Changing a 65-Residue Minibinder Against a Prespore-Specific Protein

The target is the prespore-specific protein from Dictyosteliales, possibly a single domain of it.

Target sequence: MLTFKQLKETEKDFTVDENKFRVAPSNETLMETVKNLEAKNHRVSVVENEADALNLLLNEIPKGSEVMCASSCTIDEIGFKKIYFSDDSPFVNVHKKILALPADKQADARKDALTSQYFLSSVTAISKTGNVYVADASGTRVGGFTAAKNLIIVSGYNKIVDSDELAVQRTEQFCLPCESVRARWAYKVPGSMIQNLLGMKHGAPNKHHIILIKKLLGY

Starting binder sequence: SEDDAEDDADLNALQKAGSPEEVIEAFKEKFERLKKRYSEEFAAKRTRELILMYLYEVTEKNFAN

Predicted starting complex, target first:
């Protein structure tokens, strides 16, 4: 999967405000964001790096669990994808089950996968006020966020923004342009679109976990 | 690792490829490199894993943040 650096190298005229929307927060902003997330019943773990995030993620999910992992630059960058698709994977890979179906059956099977035991995804923004934002073009992220039995969010702290208004702006002015480069590069289409935008205002601490990494990851 | 970085570069190049024939030829080439470097058993296993990761990345048309 293309990294953010590689996305910029793919299209020379491509620009986004990375100095606004892809920066490390101050320690004060990080601490306030975590406090506000926890006050809204999000379970939050702050880790220093990709290896610590991967170890935490692998220890969270019981062996033999059914896992639906949404395609994510962030989750790929921590090294989860290679474990998830390995023949020696400790998890039941829902994508392997879907890909084994006839092509005309796969779309419905992806909808059924939204209620998996574990749904793994990144996000488009985290507001300092303690809200989590995700977008999709077809319902496959918003559906998993709301319907999965357990939700694990994996995010670099570069997705923290000062307000809910800025979270919507990050989604529309940063994430959508980046995803549109990937869409042009991978699917040969003009760009992506936001069909759905979810603002998750409260967590469920027994079902939801946010792994927040002190690194610049994904977009 | 260097192997992981090579695999990532190969998967990204395959997503750029314009035809199924180009993708098939690239996976055959990858298999032969792995077979020469390691073994036929390892090459078959790793190439299968890479094919599944390729299909995953090209069939999930959604935000990859």

The structures described here were computed, and each verdict on binding comes from a structure prediction model's own scoring of the interface, not from a laboratory measurement.

The first design carried Asn62Asp, a change in the loop that ends the binder. Predicted affinity was higher than for the starting binder, so Asp62 was kept. The old Asn62 side chain had lain against the target's Asp136 and hydrogen-bonded to Thr140 and to the backbone of Ala137. Asp62 kept those contacts and added hydrogen bonds to Ser138, through both its side chain and its backbone. Nearby, the binder's Glu60 now reached the target's His95 and formed a salt bridge with Arg141. The gain probably came from the acid's fit with this hydroxyl-rich stretch of the target, which seems to have outweighed the nearness of Asp136, a residue of like charge.

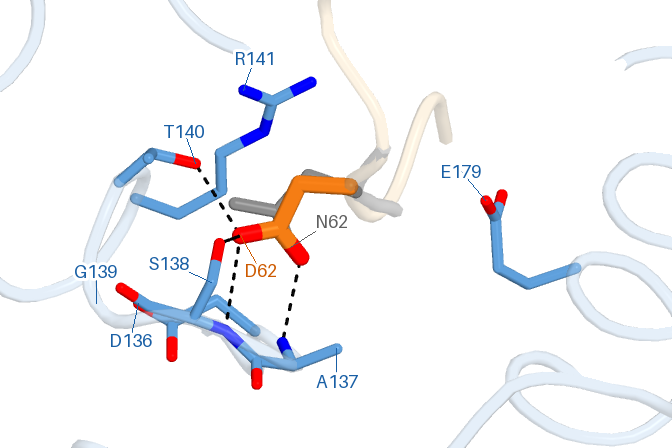
Asn62Asp in close-up, with the old side chain in gray, the new one in orange, and target residues including Asp136, Ala137, Ser138 and Thr140 in blue. The close-ups each come from a single predicted structure, whose polar contacts are dashed; a bond that most other predictions lack is treated as absent in the text.

The next design added Glu60Lys, two residues earlier in the same loop. Predicted affinity was lower than for the running best, and Glu60 stayed. In the running best, Glu60 touched the target's Ala70, Ser71 and His95, hydrogen-bonded to the backbone of Ser71, and paired with the positive charge of Arg141. Lys60 gave all of this up and kept only a slight contact with the target's Tyr187. The likely reason is charge: a lysine cannot form a salt bridge with an arginine, and the two repel each other.

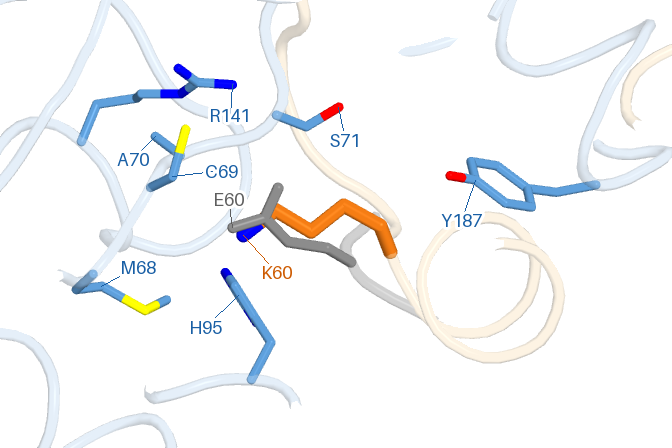
Glu60Lys in close-up, with the target's Ala70, Ser71, His95, Arg141 and Tyr187 among the residues drawn.

Ala64Arg came next, at the position just before the binder's last residue. Predicted affinity was about the same as for the running best, and the change was not kept. Ala64 had been a small residue resting against the target's Met1 and Arg182, while its backbone hydrogen-bonded to the backbone of Cys73 and to Glu179. Arg64 lost those backbone bonds. In exchange, its long side chain touched Ser71 and Glu179 and hydrogen-bonded to Ser71, although it also brought a positive charge close to the target's Arg182. The new contacts may simply have offset the lost ones.

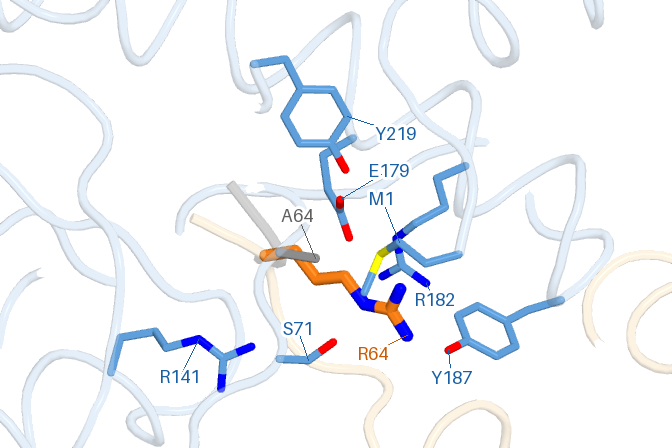
Ala64Arg in close-up, with the target's Met1, Ser71, Glu179 and Arg182 among the residues drawn.

Position 60 changed again in the following design, this time as Glu60Gly. Predicted affinity was much lower than for the running best, and Glu60 remained. Glycine has no side chain, so nothing was left to hydrogen-bond to the backbone of the target's Ser71, to touch His95 or to pair with Arg141. The model did not settle on a reliable placement for this variant, so its contacts cannot be read in detail. The loss of the acidic group is a probable part of the cause, and glycine's added flexibility in a loop may be another.

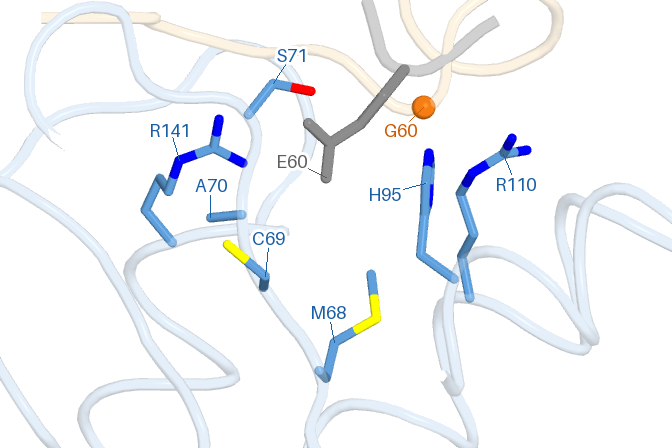
Glu60Gly in close-up, with the target's Ala70, Ser71, His95 and Arg141 among the residues drawn.

Asp62Ala removed the polar group at position 62. Predicted affinity fell below that of the running best, and Asp62 was retained. The side chain had hydrogen-bonded to the target's Ser138 and Thr140 and to the backbone of Ala137 and Ser138. Ala62 kept only the hydrogen bond from its own backbone to Arg182. Alanine's methyl group cannot form hydrogen bonds, which probably explains the drop, since this part of the target offers mostly polar partners.

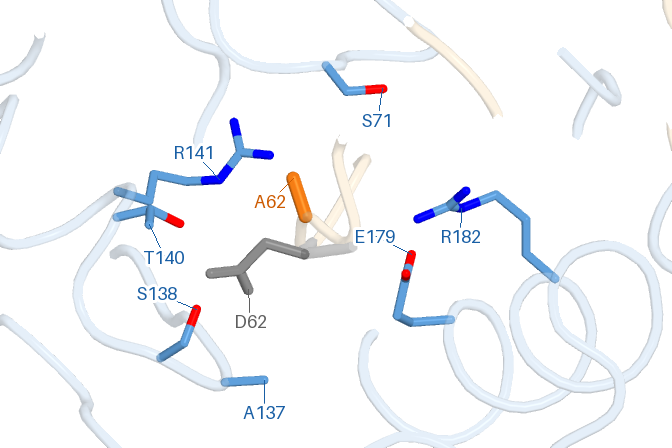
Asp62Ala in close-up, with the target's Ala137, Ser138, Thr140 and Arg182 among the residues drawn.

In the next design, Glu60Asp kept the acid at position 60 but shortened its side chain by one carbon. Predicted affinity was higher than for the running best, and the change was carried forward, so the running best now held Glu60Asp/Asn62Asp. Asp60 still hydrogen-bonded to the backbone of the target's Ser71, touched Ser71 and His95, and formed the salt bridge with Arg141. It lost the contact with Ala70, while its backbone hydrogen-bonded to Tyr187. Its neighbor Asp62 also gained a hydrogen bond to the backbone of Thr140 and a contact with Arg141. The shorter acid may let the loop sit better while keeping the negative charge that Arg141 favors.

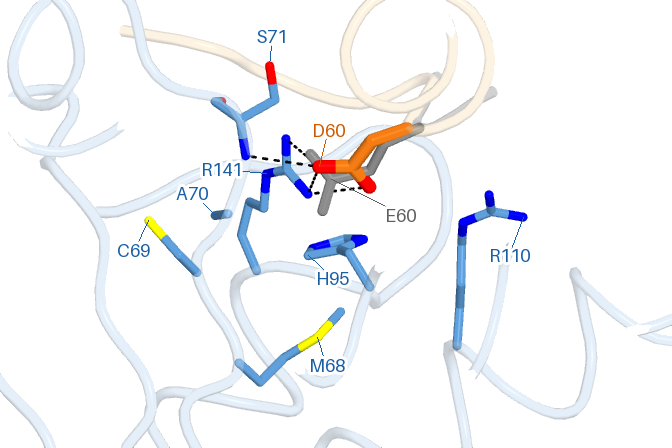
Glu60Asp in close-up, with the target's Ala70, Ser71, His95 and Arg141 among the residues drawn.

Asn65Val altered the last residue of the binder. Predicted affinity was lower than for the running best, so Asn65 stayed. Asn65 had joined its backbone to those of the target's Thr74 and Tyr219, with its side chain resting near Val123, Thr124 and Tyr219. Val65 kept the backbone bonds, gained one to Lys159, and touched Ser122 and Cys175 as well. On contacts alone it looked no poorer. The most that can be inferred is that a greasy side chain suits this partly polar pocket less well than an amide does.

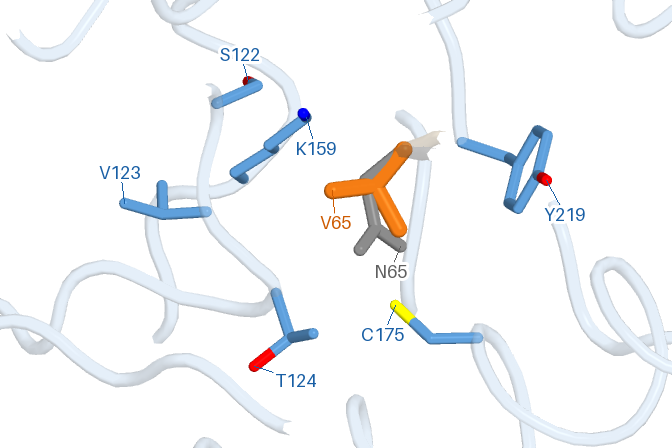
Asn65Val in close-up, with the target's Thr74 neighbors Ser122, Val123, Thr124, Lys159, Cys175 and Tyr219 drawn.

Asp8Met moved the work to the first helix. Predicted affinity was lower than for the running best, and Asp8 was kept. Asp8 had formed a salt bridge with the target's Lys82. Met8 is uncharged and made only faint contact with Asp76 and Lys81. The lost charge pairing is the likely cause, because methionine found no greasy surface here to make up for it.

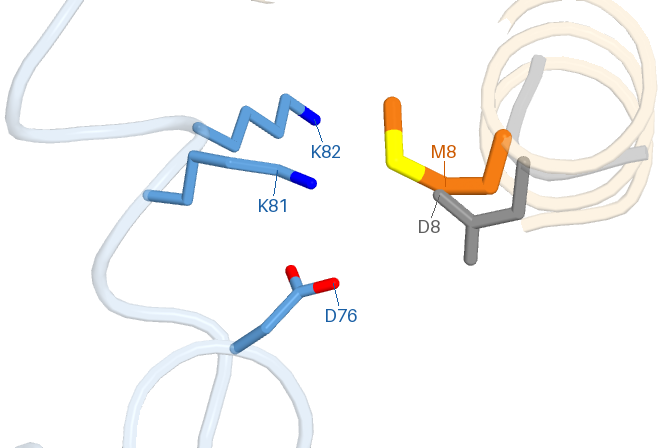
Asp8Met in close-up, with the target's Asp76, Lys81 and Lys82 drawn.

Phe63Asp put an acid in place of the aromatic ring in the end loop. Predicted affinity was much lower than for the running best, and Phe63 remained. The ring had been buried among the target's Ala135, Asp136, Cys175, Leu176, Glu179 and Ile194. Asp63 turned to other partners, forming salt bridges with Arg141 and Arg182 but also coming close to the like charge of Glu179. Those new salt bridges did not rescue the design. The pocket that held the ring is largely nonpolar, so losing a large aromatic group from it was probably costly.

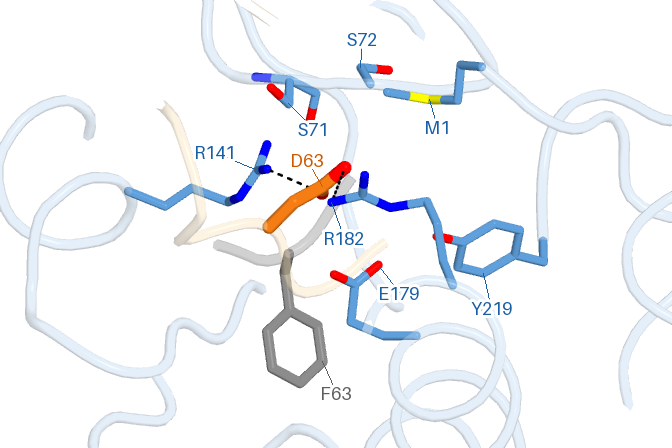
Phe63Asp in close-up, with the target's Ser71, Arg141, Glu179 and Arg182 among the residues drawn.

Ala64Met returned to position 64 with a long, uncharged side chain. Predicted affinity was lower than for the running best, and Ala64 was kept. Met64 preserved the backbone hydrogen bonds to the target's Cys73 and Glu179, stayed against Met1 and Arg182, and added a contact with Ser71. Farther away, the binder's Asp7 lost its salt bridge with Lys82, and Glu57 lost its hydrogen bond to the backbone of Met1. The contacts at position 64 itself do not explain the result, and whether the distant losses caused it is uncertain.

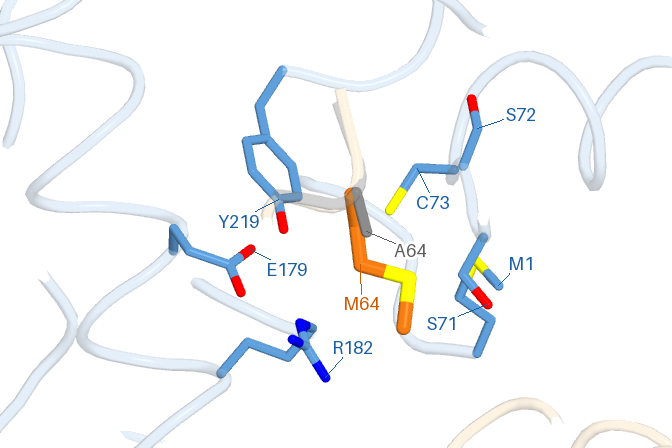
Ala64Met in close-up, with the target's Met1, Ser71, Cys73, Glu179 and Arg182 among the residues drawn.

Arg48Lys exchanged one positive residue for another on the third helix. Predicted affinity was essentially unchanged from the running best, and Arg48 stayed. Arg48 had formed a salt bridge with the target's Asp87, whereas Lys48 held no lasting contact with the target. The salt bridge therefore appears to contribute little to the prediction, perhaps because a positive charge remained in the neighborhood either way.

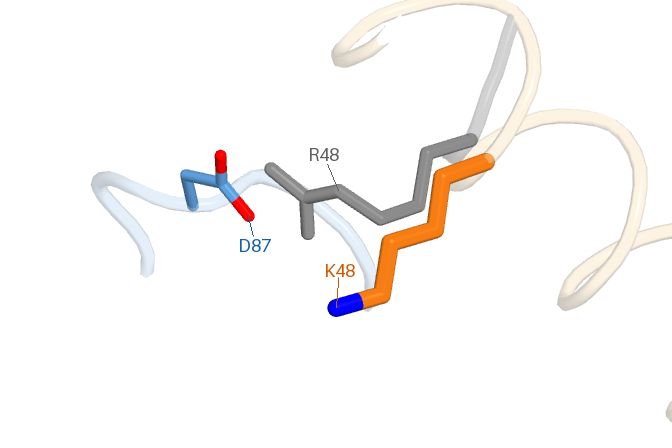
Arg48Lys in close-up, with the target's Asp87 drawn.

Lys61Tyr placed an aromatic ring between Asp60 and Asp62. Predicted affinity was much lower than for the running best, and Lys61 was kept. Both the old and the new side chain rested against the target's Tyr187, so the direct contact looked much the same. Elsewhere, the backbone of Asp60 lost its hydrogen bond to Tyr187, and Asp7 lost its salt bridge with Lys82. These changes seem too small to account for so large a drop, and the cause remains unclear.

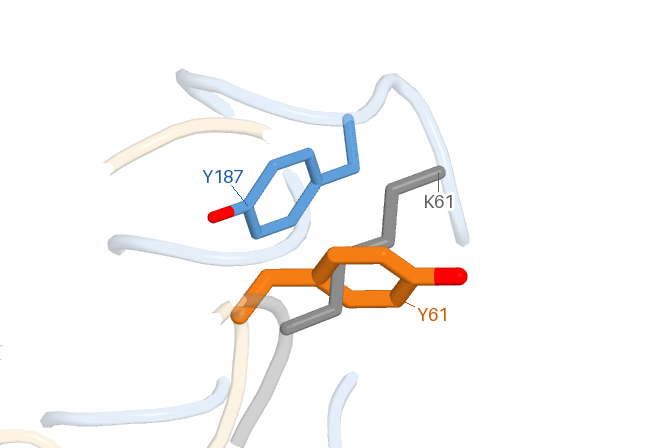
Lys61Tyr in close-up, with the target's Tyr187 drawn.

Leu52Phe enlarged a nonpolar side chain in the middle of the third helix. Predicted affinity was about level with the running best, and Leu52 was retained. Leu52 had lain against the target's Phe85 and the carbon chain of Lys96. Phe52 kept both contacts and reached Leu99 too, while Asp7 lost its salt bridge with Lys82 and Asn12 its contact with Met1. Both side chains are nonpolar, which probably explains why this spot accepted either one.

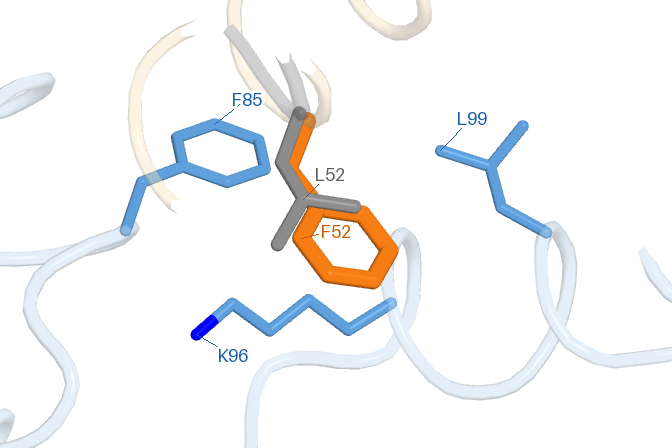
Leu52Phe in close-up, with the target's Phe85, Lys96 and Leu99 drawn.

Arg48Pro was tried at the position where lysine had been tested. Predicted affinity was far below that of the running best, and Arg48 stayed. The salt bridge with the target's Asp87 was gone, and the model gave no dependable placement from which to read new contacts. Since lysine also lost that salt bridge at no predicted cost, the damage more likely came from proline itself, which tends to break or bend a helix.

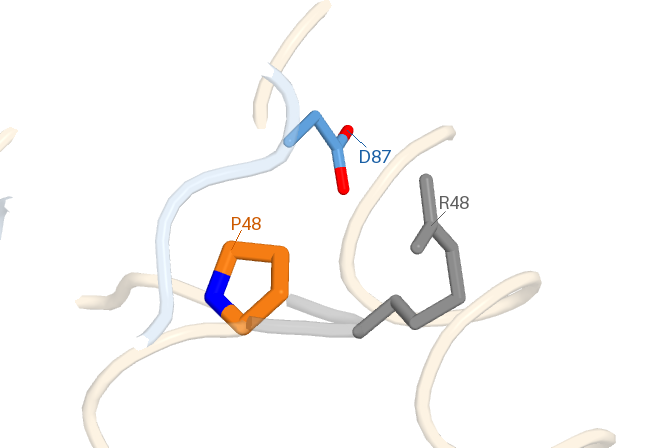
Arg48Pro in close-up, with the target's Asp87 drawn.

Glu57Pro put a proline near the end of the same helix. Predicted affinity was lower than for the running best, and Glu57 was kept. Glu57 had hydrogen-bonded to the backbone of the target's Met1 and formed a salt bridge with Lys81, despite lying close to the like charge of Asp76. Pro57 kept none of these and had only a backbone hydrogen bond to Arg182. The loss of the acid and the strain of proline in a helix could each have contributed, and this design cannot separate them.

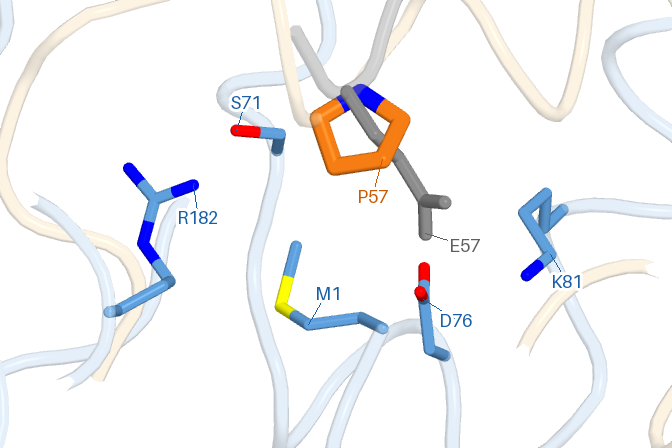
Glu57Pro in close-up, with the target's Met1, Asp76, Lys81 and Arg182 among the residues drawn.

Phe63Ala cut the aromatic side chain back to a methyl group. Predicted affinity was lower than for the running best, though the drop was less severe than with aspartate, and Phe63 remained. Ala63 kept the backbone hydrogen bond to the target's Arg141 but lost every side-chain contact the ring had made. Next to it, Asn65 lost its backbone bond with Thr74 and its contacts with Thr124 and Tyr219. The simplest inference is that alanine is too small to fill the space the ring had occupied.

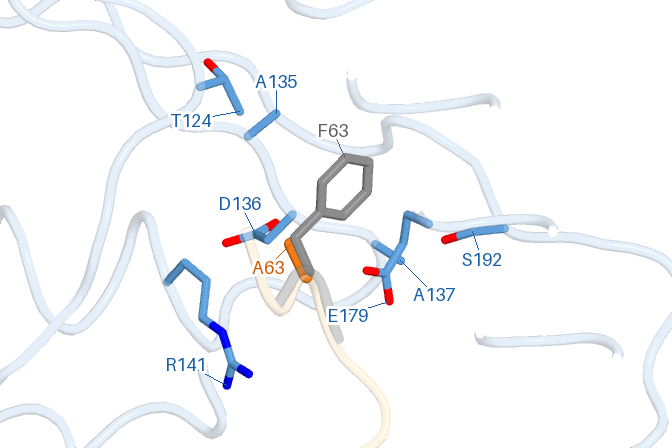
Phe63Ala in close-up, with the target's Ala135, Asp136, Arg141 and Glu179 among the residues drawn.

Asn65Asp swapped the amide of the last residue for an acid. Predicted affinity was lower than for the running best, and Asn65 stayed. Asp65 appeared well connected: it formed a salt bridge with the target's Lys159 and hydrogen bonds to Ser72 and Thr74, along with others to the backbone of Cys73, Thr74 and Tyr219. It no longer touched Val123 or Thr124. The contacts do not explain why this design fared worse.

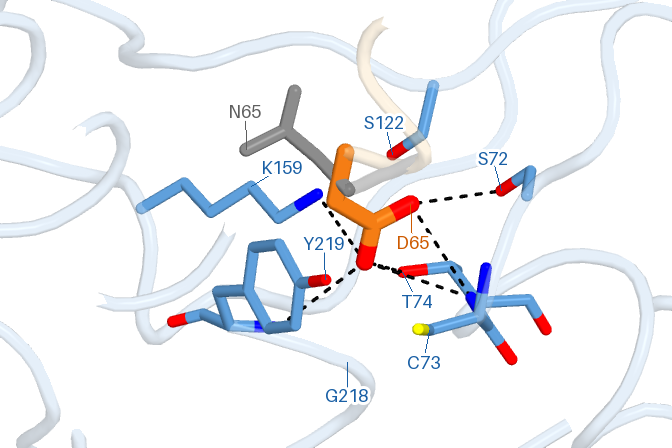
Asn65Asp in close-up, with the target's Ser72, Cys73, Thr74, Lys159 and Tyr219 among the residues drawn.

Glu49Leu replaced an acid on the third helix with a nonpolar side chain. Predicted affinity was lower than for the running best, and Glu49 was kept. Glu49 had rested against the target's Ser86 and hydrogen-bonded to the backbone of Asp87, even though the Asp87 side chain carries a like charge. Leu49 touched Phe85 instead. On the first helix, Asp4 and Asp8 lost their contacts with Lys82. Leucine cannot form the hydrogen bond that glutamate made, which is a likely part of the reason.

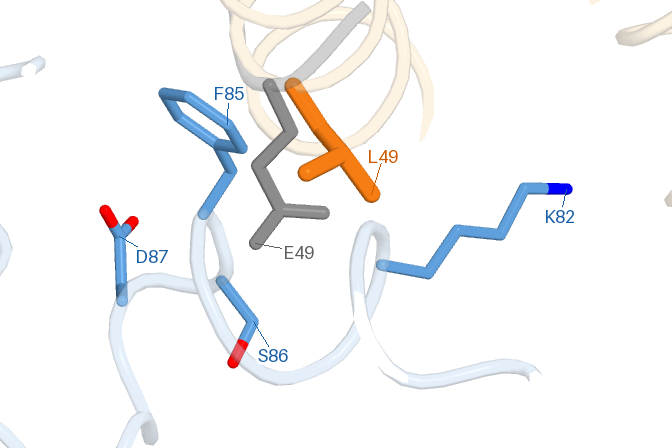
Glu49Leu in close-up, with the target's Lys82, Phe85, Ser86 and Asp87 drawn.

The best design overall was therefore the starting binder with Glu60Asp/Asn62Asp. Its predicted affinity was much higher than that of the starting binder, and the model placed its interface with confidence.

Final binder sequence: SEDDAEDDADLNALQKAGSPEEVIEAFKEKFERLKKRYSEEFAAKRTRELILMYLYEVTDKDFAN

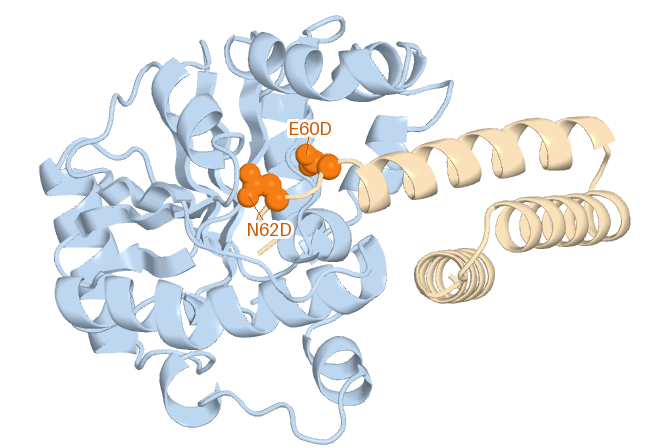
The whole final complex, with the target in pale blue, the binder in pale orange, and the side chains that differ from the start, Asp60 and Asp62, shown as orange spheres.

For this target, the predictions favor a binder whose end loop carries much of the interface. Position 60 calls for a short acid that can pair with the target's Arg141 and hydrogen-bond to the backbone of Ser71. Aspartate ranked above glutamate there, while lysine and glycine both cost affinity. Position 62 also favors aspartate, which can hydrogen-bond around Ala137, Ser138 and Thr140. Asparagine ranked lower, and alanine lost ground too. Position 63 needs a large aromatic side chain in the pocket lined by Ala135, Cys175, Leu176 and Ile194. Alanine was worse there, and a charged aspartate was worse still.

The rest of the loop was less easily explained. At position 65, asparagine outranked both valine and aspartate, although each of those made plausible contacts. At position 61, lysine was far better than tyrosine for reasons the contacts do not show. At position 64, alanine was matched by arginine but not by methionine, so size alone is not the rule.

On the helices, the predictions favor acids at positions 8, 49 and 57, where they meet the target's Lys82, the backbone of Asp87, and Lys81 with the backbone of Met1. Each of these was tested with only one replacement, so the preference is tentative. Position 52 accepts either leucine or phenylalanine against Phe85 and Lys96, and position 48 accepts either arginine or lysine. What to avoid is proline within the third helix, a positive charge facing Arg141, and the loss of the aromatic ring at position 63. A new contact is also no guarantee of a gain, since several designs made fresh ones and still ranked lower.